# Side-chain swaps in a nanobody designed against arsenate reductase

The target was arsenate reductase (glutaredoxin) from Cytophagia.

Target sequence: MITIYGIPACNTMKKAFDFLKNQSVSYEFHDYKKKSISPETLSLFLEKLGPATVLNKNGSTYKQLDDDTKKSLENPDSLFEFLQQKTSAIKRPILVDGERILAGFDEEKMHAWLNK

Starting nanobody (VHH), numbered sequentially along the chain: EVQLVESGGGLVQPGGSLRLSCAASGFTFSSSIMGWFRQAPGQEREFVAWIGRSAGNAYYSDSAKGRFTISRDNAKNTVYLQMNSLKPEDTGVYFCAKLELSRSTYKLLPSWGQGTQVTVSS

Predicted complex (target, then binder):
Amino acid sequence: MITIYGIPACNTMKKAFDFLKNQSVSYEFHDYKKKSISPETLSLFLEKLGPATVLNKNGSTYKQLDDDTKKSLENPDSLFEFLQQKTSAIKRPILVDGERILAGFDEEKMHAWLNK
Amino acid sequence: EVQLVESGGGLVQPGGSLRLSCAASGFTFSSSIMGWFRQAPGQEREFVAWIGRSAGNAYYSDSAKGRFTISRDNAKNTVYLQMNSLKPEDTGVYFCAKLELSRSTYKLLPSWGQGTQVTVSS
């Protein structure tokens, strides 16, 4: 079962949903804002993708932080709890199928990932 | 060294309530992430709820959301699970867990208590 994580009100998410529908791919959608994220799932993201990929530094949630808070996120425990509390700062989309994981939307990468 | 002792389980009718407690020792409780899991006979252990180092930082499974509340008392080194509106499908052994985050790999490494039985039956 493929699960796609993110928020629905995002242009990148719309592109990902449209691509999956065009490929006739069955998936479940996990809305970060409605369901937050389990510690096991967040741990998987950080382990497989690394903190630099998982923490979305380009969004307003991160950019609004003061410098001391931004520095504190270099600590893994602080980053973990920050991302659980502020799921809008988690990279989107992220696709998971068992242990397989893909971050972001790129048509060629997603097509290859789906057909493995 | 890590010791987690659950209590508060028992037999309750559908729609009833129970409050589980987990007394912790052998580690710095206030800086640990804690959780509750449950296991029905013949099933894999499943996540119920976790609470971060801050009491306001909690997450619930879909089956627990709206009915269960996880909380912690750092002065007593205790984590709680208030279970309301219990259903027969909530029956199982409930385990307290200390969830350690590996700083090198980000894997969650659980330490388990012995469990307390919750039975929801008419």
């Amino acid at each position: 079962m493929i699960t796609i994580y993110g928020i629905p009100a995002c242009n990148t998410m719309k592109k990902a949903f449209d691509f999956l529908k065009n490929q006739s791919v069955s998936y479940e959608f996990h809305d970060y804002k409605k369901k937050s994220i389990s510690p096991e799932t967040l741990s998987l993201f950080l382990e497989k993708l690394g903190p630099a990929t998982v923490l979305n530094k380009n969004g307003s949630t991160y950019k609004q932080l003061d410098d001391d808070t931004k520095k504190s996120l270099e600590n893994p425990d602080s980053l973990f709890e920050f991302l659980q509390q502020k799921t809008s700062a988690i990279k989107r989309p992220i696709l998971v199928d068992g242990e397989r994981i893909l971050a972001g939307f790129d048509e060629e990468k997603m097509h290859a990932w789906l057909n493995k | 060294e890590v010791q987690l002792v659950e209590s508060g389980g028992g037999l309750v009718q559908p729609g009833g309530s129970l409050r589980l407690s987990c007394a912790a020792s052998g580690f710095t409780f206030s800086s640990s992430i804690m959780g509750w899991f449950r296991q029905a006979p013949g099933q894999e252990r499943e996540f119920v709820a976790w609470i971060g180092r801050s009491a306001g930082n909690a997450y619930y499974s879909d089956s627990a959301k709206g009915r269960f509340t996880i909380s912690r008392d750092n002065a007593k080194n205790t984590v709680y699970l208030q279970m309301n509106s219990l259903k027969p499908e909530d029956t199982g052994v409930y385990f307290c867990a200390k969830l350690e985050l590996s700083r090198s790999t980000y894997k969650l490494l659980p330490s388990w208590g012995q469990g307390t039985q919750v039975t929801v039956s008419s």

All structures and binding changes were computed, not measured, and reflect how a structure prediction model judged each variant's interface.

## Variant 1: Y106S

Tyr106, in the binder's CDR3, lay against target Leu46, Pro51 and Pro76, and its backbone hydrogen-bonded to target Ser43. The swap to serine was predicted to be severely damaging, and the starting sequence remained the working design. The model could not place this variant reliably. Serine was probably too small and polar to cover that nonpolar patch.

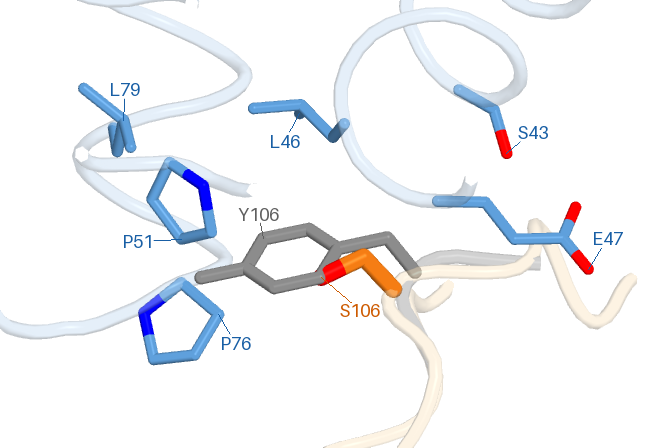
Y106S, with the old side chain in gray, the new one in orange, and target residues including Ser43, Leu46, Pro51 and Pro76 in blue. Each close-up shows one of several predicted models, with close polar atoms joined by dashes; some don't hold up in repeat predictions, and the text doesn't count them.

## Variant 2: R103N

Asparagine replaced CDR3 Arg103, which rested against target Pro76. The swap was predicted to be tolerated, with no clear gain, and was not kept. Asn103 still met Pro76, although binder Leu108 lost contact with target Phe80. Neither length nor positive charge seemed necessary here.

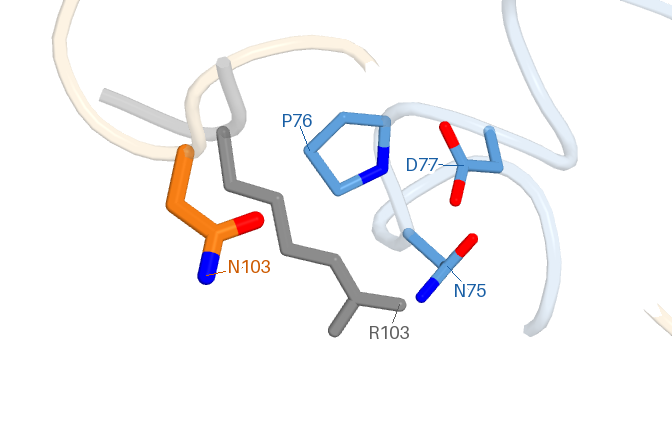
R103N beside target Asn75, Pro76 and Asp77.

## Variant 3: L108N

Leu108 of CDR3 contacted target Pro39, Ser43 and Phe80, with a hydrogen bond from its backbone to Ser43. With asparagine in its place, the modelled interface deteriorated sharply, and leucine was retained. No dependable binding arrangement emerged. Asparagine is close to leucine in size, so the likely problem was a polar amide among largely nonpolar neighbors.

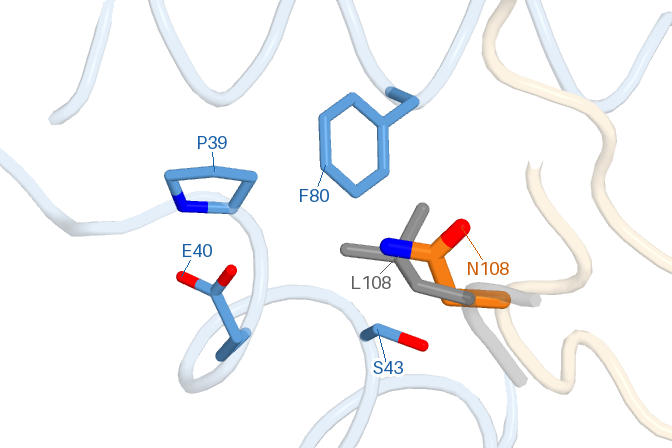
L108N with target Pro39, Glu40, Ser43 and Phe80.

## Variant 4: Y59F

This swap removed the hydroxyl from CDR2 Tyr59, which lay along target loop residues Ser36, Ile37 and Ser38. The modelled interface improved, and the variant became the working design. Phe59 touched target Ser36, Gln84 and Gln85. Binder Asn57 gained a hydrogen bond to Gln85, and binder Asp62 packed against target Lys35. Without a hydroxyl needing water or a bonding partner, the ring may have settled more easily between loop and helix.

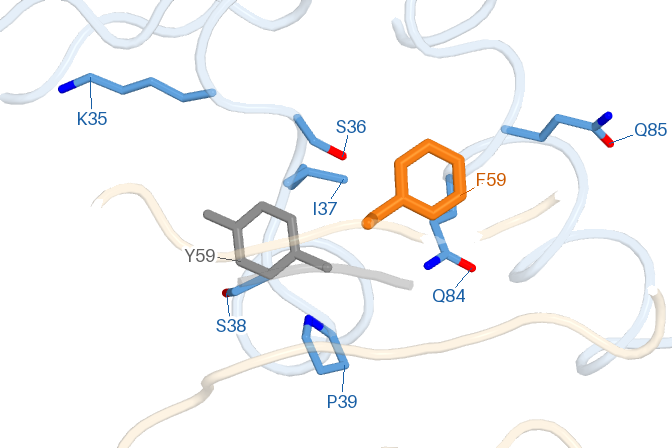
Y59F among target Ser36, Ile37, Ser38, Gln84 and Gln85.

## Variant 5: L99W

CDR3 Leu99, in contact with target Pro39, was exchanged for tryptophan. The variant underperformed the working design by a wide margin in silico and was dropped. Trp99 still reached Pro39, but binder Phe37 parted from target Glu40, and binder Asn57 and Phe59 lost interactions with target Gln85. The bulky indole may have crowded the interface, though these modest losses hardly explained so large an effect.

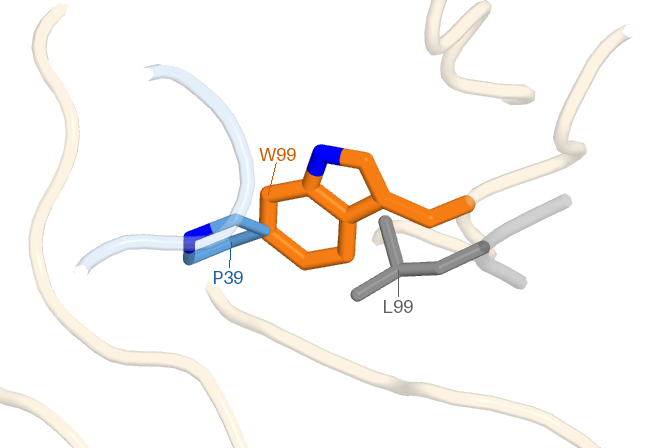
L99W next to target Pro39.

## Variant 6: T105A

Alanine replaced CDR3 Thr105, which only grazed target Glu47. The swap was computed to be neutral and was not adopted. Ala105 made glancing contact with target Leu46 and Glu47, suggesting a peripheral position. The backbone hydrogen bonds from binder Tyr106 and Leu108 to target Ser43 disappeared without evident cost, as did the bond from binder Asn57 to target Gln85.

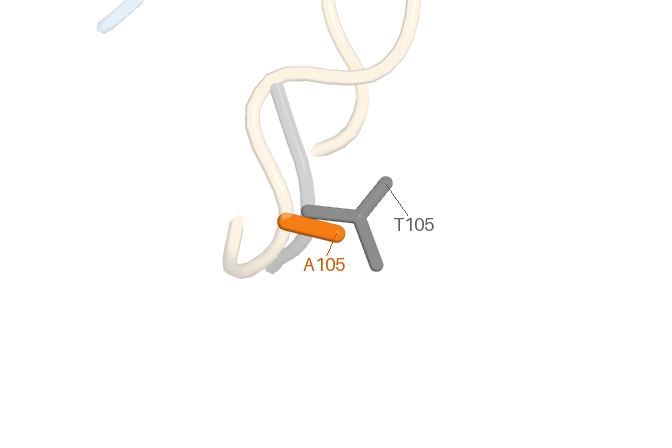
T105A, with no target residue near enough to be drawn.

## Variant 7: L101V

Leu101 in CDR3 sat against target Pro76 and Phe80, its backbone hydrogen-bonded to target Asp77. With valine there, the nanobody was about as likely to bind, by the model, and leucine stayed. Val101 preserved these interactions and also packed against Asp77, while the backbone of binder Ser54 bonded to target Glu81. A smaller aliphatic side chain apparently sufficed.

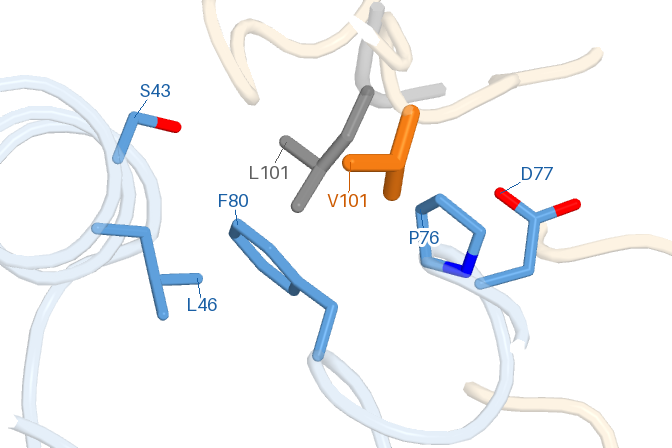
L101V near target Pro76, Asp77 and Phe80.

## Variant 8: R53A

CDR2 Arg53 touched target Asp77, hydrogen-bonded to Ser78, and held Glu81 through both a salt bridge and a backbone hydrogen bond. Truncation to alanine was computed to be unfavorable and was not carried forward. Ala53 was left with only a faint contact to Glu81. In this background, a long cationic side chain probably helped engage the acidic face of the target helix.

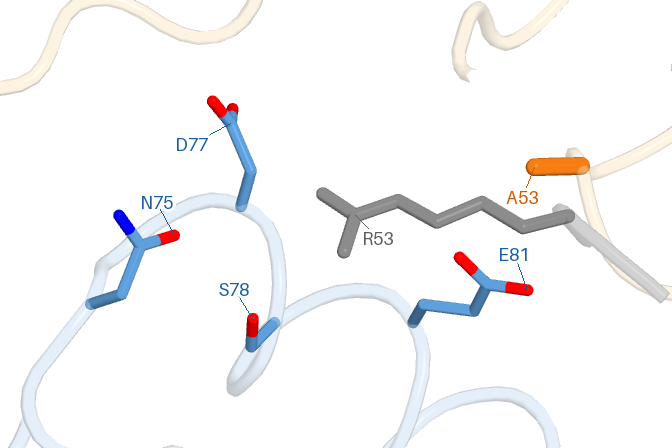
R53A with target Asn75, Asp77, Ser78 and Glu81.

## Variant 9: Y106F

Phenylalanine replaced binder Tyr106, whose ring met target Leu46, Pro51 and Pro76 and whose backbone bonded to Ser43. The variant underperformed in silico, so tyrosine remained. Phe106 kept all these contacts and added target Glu47, leaving the decline without an obvious local cause. The hydroxyl may have suited a partly exposed edge of the patch.

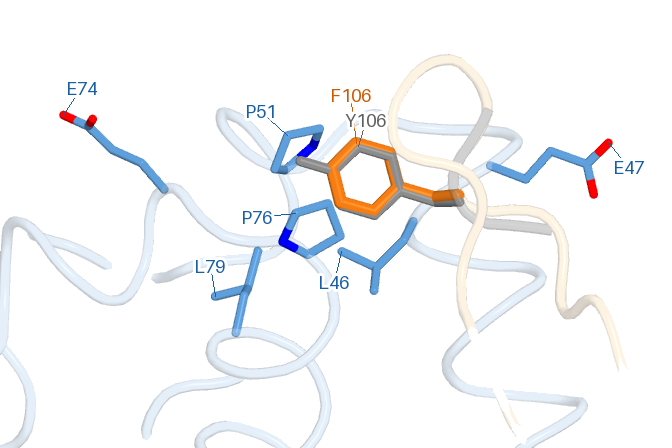
Y106F among target Leu46, Glu47, Pro51 and Pro76.

## Variant 10: I33M

Ile33 of CDR1 only skimmed target Asp77, Phe80 and Glu81. Methionine at this position was predicted to be advantageous and joined Y59F in the working design. Met33 made firmer contact with Asp77 and Phe80, while binder Phe59 left target Gln84 and gained Ile37, Ser38 and Pro39. The longer, unbranched side chain plausibly closed a gap that isoleucine could not span.

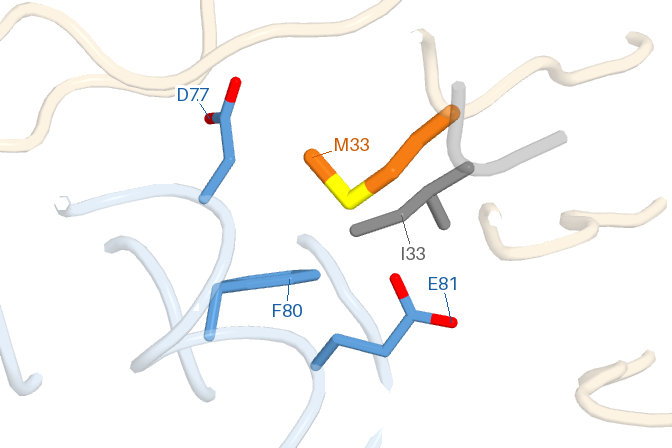
I33M facing target Asp77, Phe80 and Glu81.

## Variant 11: L108N

In the updated working design, binder Leu108 touched target Pro39 and bonded through its backbone to target Ser43. Asparagine made the nanobody far less likely to bind, by the model, and was rejected. As in variant 3, the placement of the binder was uncertain, which reinforced the inference that this site needed a hydrophobic side chain.

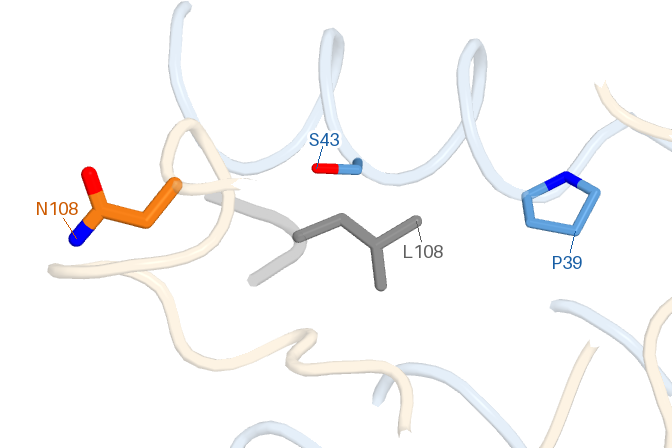
L108N overlaid on the earlier design's pose, with target Pro39 and Ser43.

## Variant 12: A58T

Threonine replaced CDR2 Ala58, which had no persistent contact with the target. This variant outperformed the working design in silico and succeeded it. Thr58 made no stable contact either, but binder Asn57 now packed against target Gln84, and binder Tyr106 against target Glu47. The effect was presumably indirect: β-branched residues favor extended backbones, and threonine may have steadied the segment carrying Asn57 and Phe59.

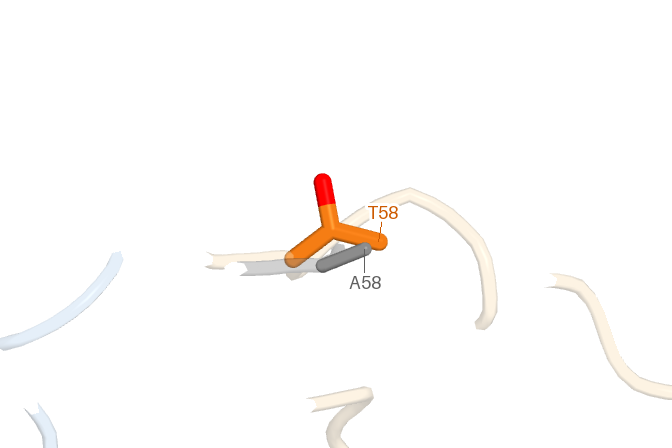
A58T, with no target residue close enough to appear.

## Variant 13: F59L

Binder Phe59, now lying along target Ser36 through Pro39, was changed to leucine. The modelled interface deteriorated, and phenylalanine was kept. Leu59 reached only Ser36, and contacts shifted elsewhere, with binder Leu101 losing target Pro76. Hydrophobicity alone seemed insufficient, probably because a flat ring covered this stretch better than a branched chain.

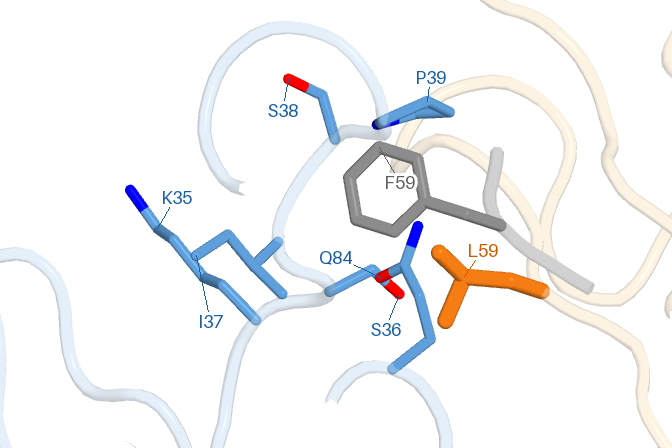
F59L alongside target Lys35 through Pro39 and Gln84.

## Variant 14: Y106N

Asparagine took the place of binder Tyr106, then in contact with target Leu46, Glu47, Pro51 and Pro76 and backbone-bonded to Ser43. The swap was computed to be strongly unfavorable and was discarded. Asn106 retained only Leu46, and the salt bridge from binder Lys107 to Glu47 was lost. Together with serine and phenylalanine, this suggested that the ring supplied most of tyrosine's contribution and the hydroxyl a smaller part.

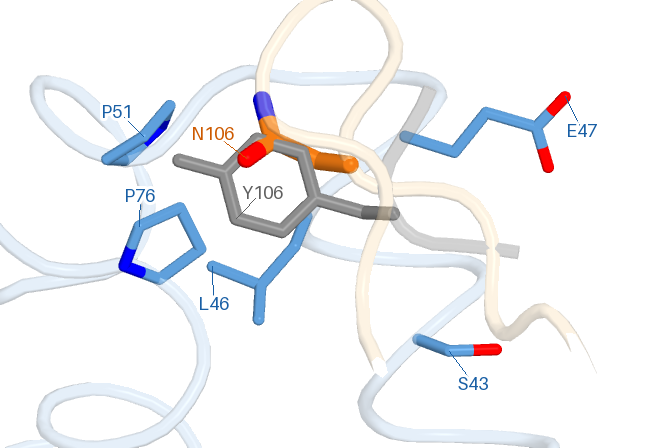
Y106N with target Ser43, Leu46, Glu47, Pro51 and Pro76.

## Variant 15: R53A

Binder Arg53, still engaging target Asp77, Ser78 and Glu81, was swapped for alanine in the design now carrying Met33 and Thr58. The change was predicted to be tolerated, though with no advantage, so arginine stayed. Ala53 lost the side-chain interactions but, unlike in variant 8, kept its backbone hydrogen bond to Glu81, and binder Met33 picked up Asp77. The intervening swaps may have reduced the reliance on arginine, but their roles were not separated.

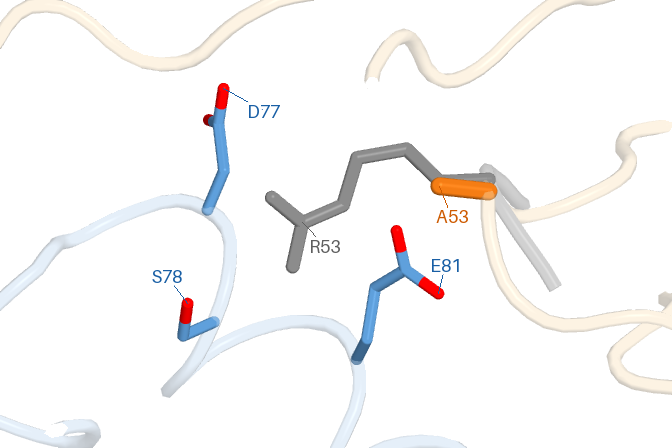
R53A beside target Asp77, Ser78 and Glu81.

## Variant 16: M33I

Binder Met33, resting against target Phe80 and Glu81, was returned to isoleucine. The modelled interface deteriorated greatly, and methionine was retained. Ile33 merely brushed Glu81, and binder Asn57 lost its packing with target Gln84. This supported the idea that reach mattered at position 33 and that Thr58 could not compensate for its loss.

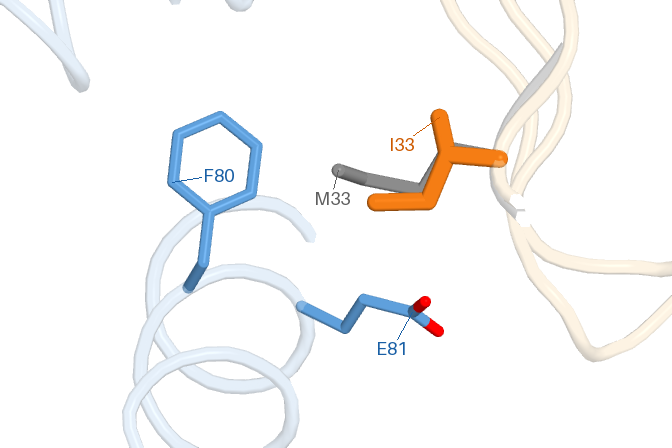
M33I next to target Phe80 and Glu81.

## Variant 17: N57F

Asn57 in CDR2 hydrogen-bonded to the backbone of target Glu81 and touched Gln84 and Gln85. A swap to phenylalanine was predicted to be damaging and was not kept. Phe57 leaned on Glu81 and Gln85 without that bond, and binder Leu108 lost packing against target Ser43 and Phe80. A small amide probably matched this polar part of the helix better.

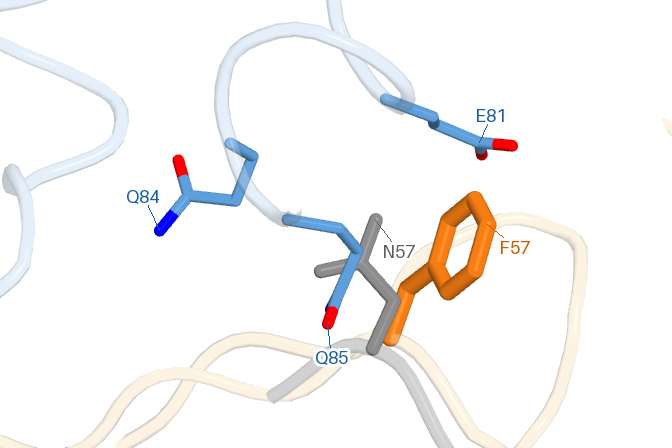
N57F near target Glu81, Gln84 and Gln85.

## Variant 18: G52K

Lysine replaced CDR2 Gly52, which had marginal contact with target Glu81. By the model, this variant was less likely to bind, and glycine stayed. Lys52 formed no salt bridge with Glu81 and still scarcely reached it. Neighboring Arg53 lost its packing against target Asp77 and Glu81 and its backbone bond to Glu81. The added bulk may have displaced the loop, outweighing new framework contacts with target Lys35 and Glu40.

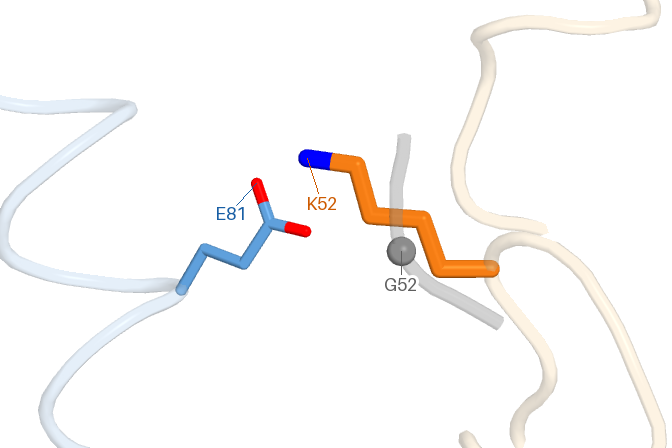
G52K beside target Glu81.

## Final design

The best design overall was variant 12, which combined I33M, A58T and Y59F. It far outperformed the starting nanobody in silico, and its interface was predicted with confidence.

Final sequence: EVQLVESGGGLVQPGGSLRLSCAASGFTFSSSMMGWFRQAPGQEREFVAWIGRSAGNTFYSDSAKGRFTISRDNAKNTVYLQMNSLKPEDTGVYFCAKLELSRSTYKLLPSWGQGTQVTVSS

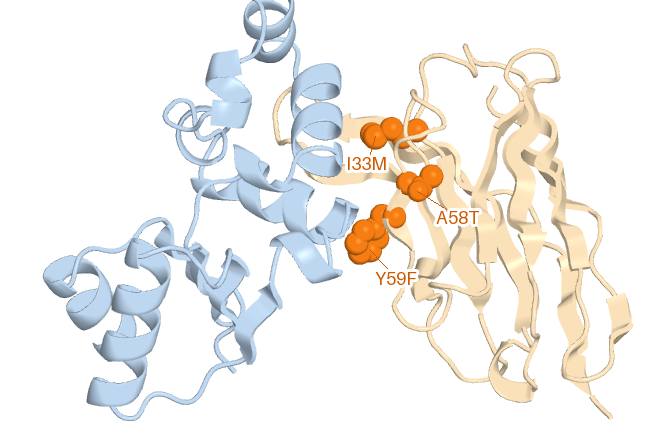
The whole final complex, with the target in pale blue, the binder in pale orange and the side chains that differ from the start as orange spheres.

## What the predictions favor

The predictions favored nonpolar coverage of target Pro39, Leu46, Pro51, Pro76 and Phe80. On the binder, this meant an aromatic ring at 106, preferably tyrosine, a hydrophobic leucine at 108, and methionine's reach at 33. Phenylalanine was preferred to tyrosine or leucine at 59, along target Ser36 through Pro39. Binder Trp50 also lay against target Pro39, Phe80 and Gln84, and binder Lys107 paired with target Glu47, but neither was varied.

Around target Glu81, the model preferred binder Asn57 to phenylalanine and Gly52 to lysine, while the benefit of Arg53 depended on the background. Thr58 was favored despite lacking a lasting contact of its own. Binder positions 101, 103 and 105 each accepted a smaller residue.

The swaps most strongly disfavored were small polar residues at 106 or 108, a return to isoleucine at 33, and the bulk of tryptophan at 99.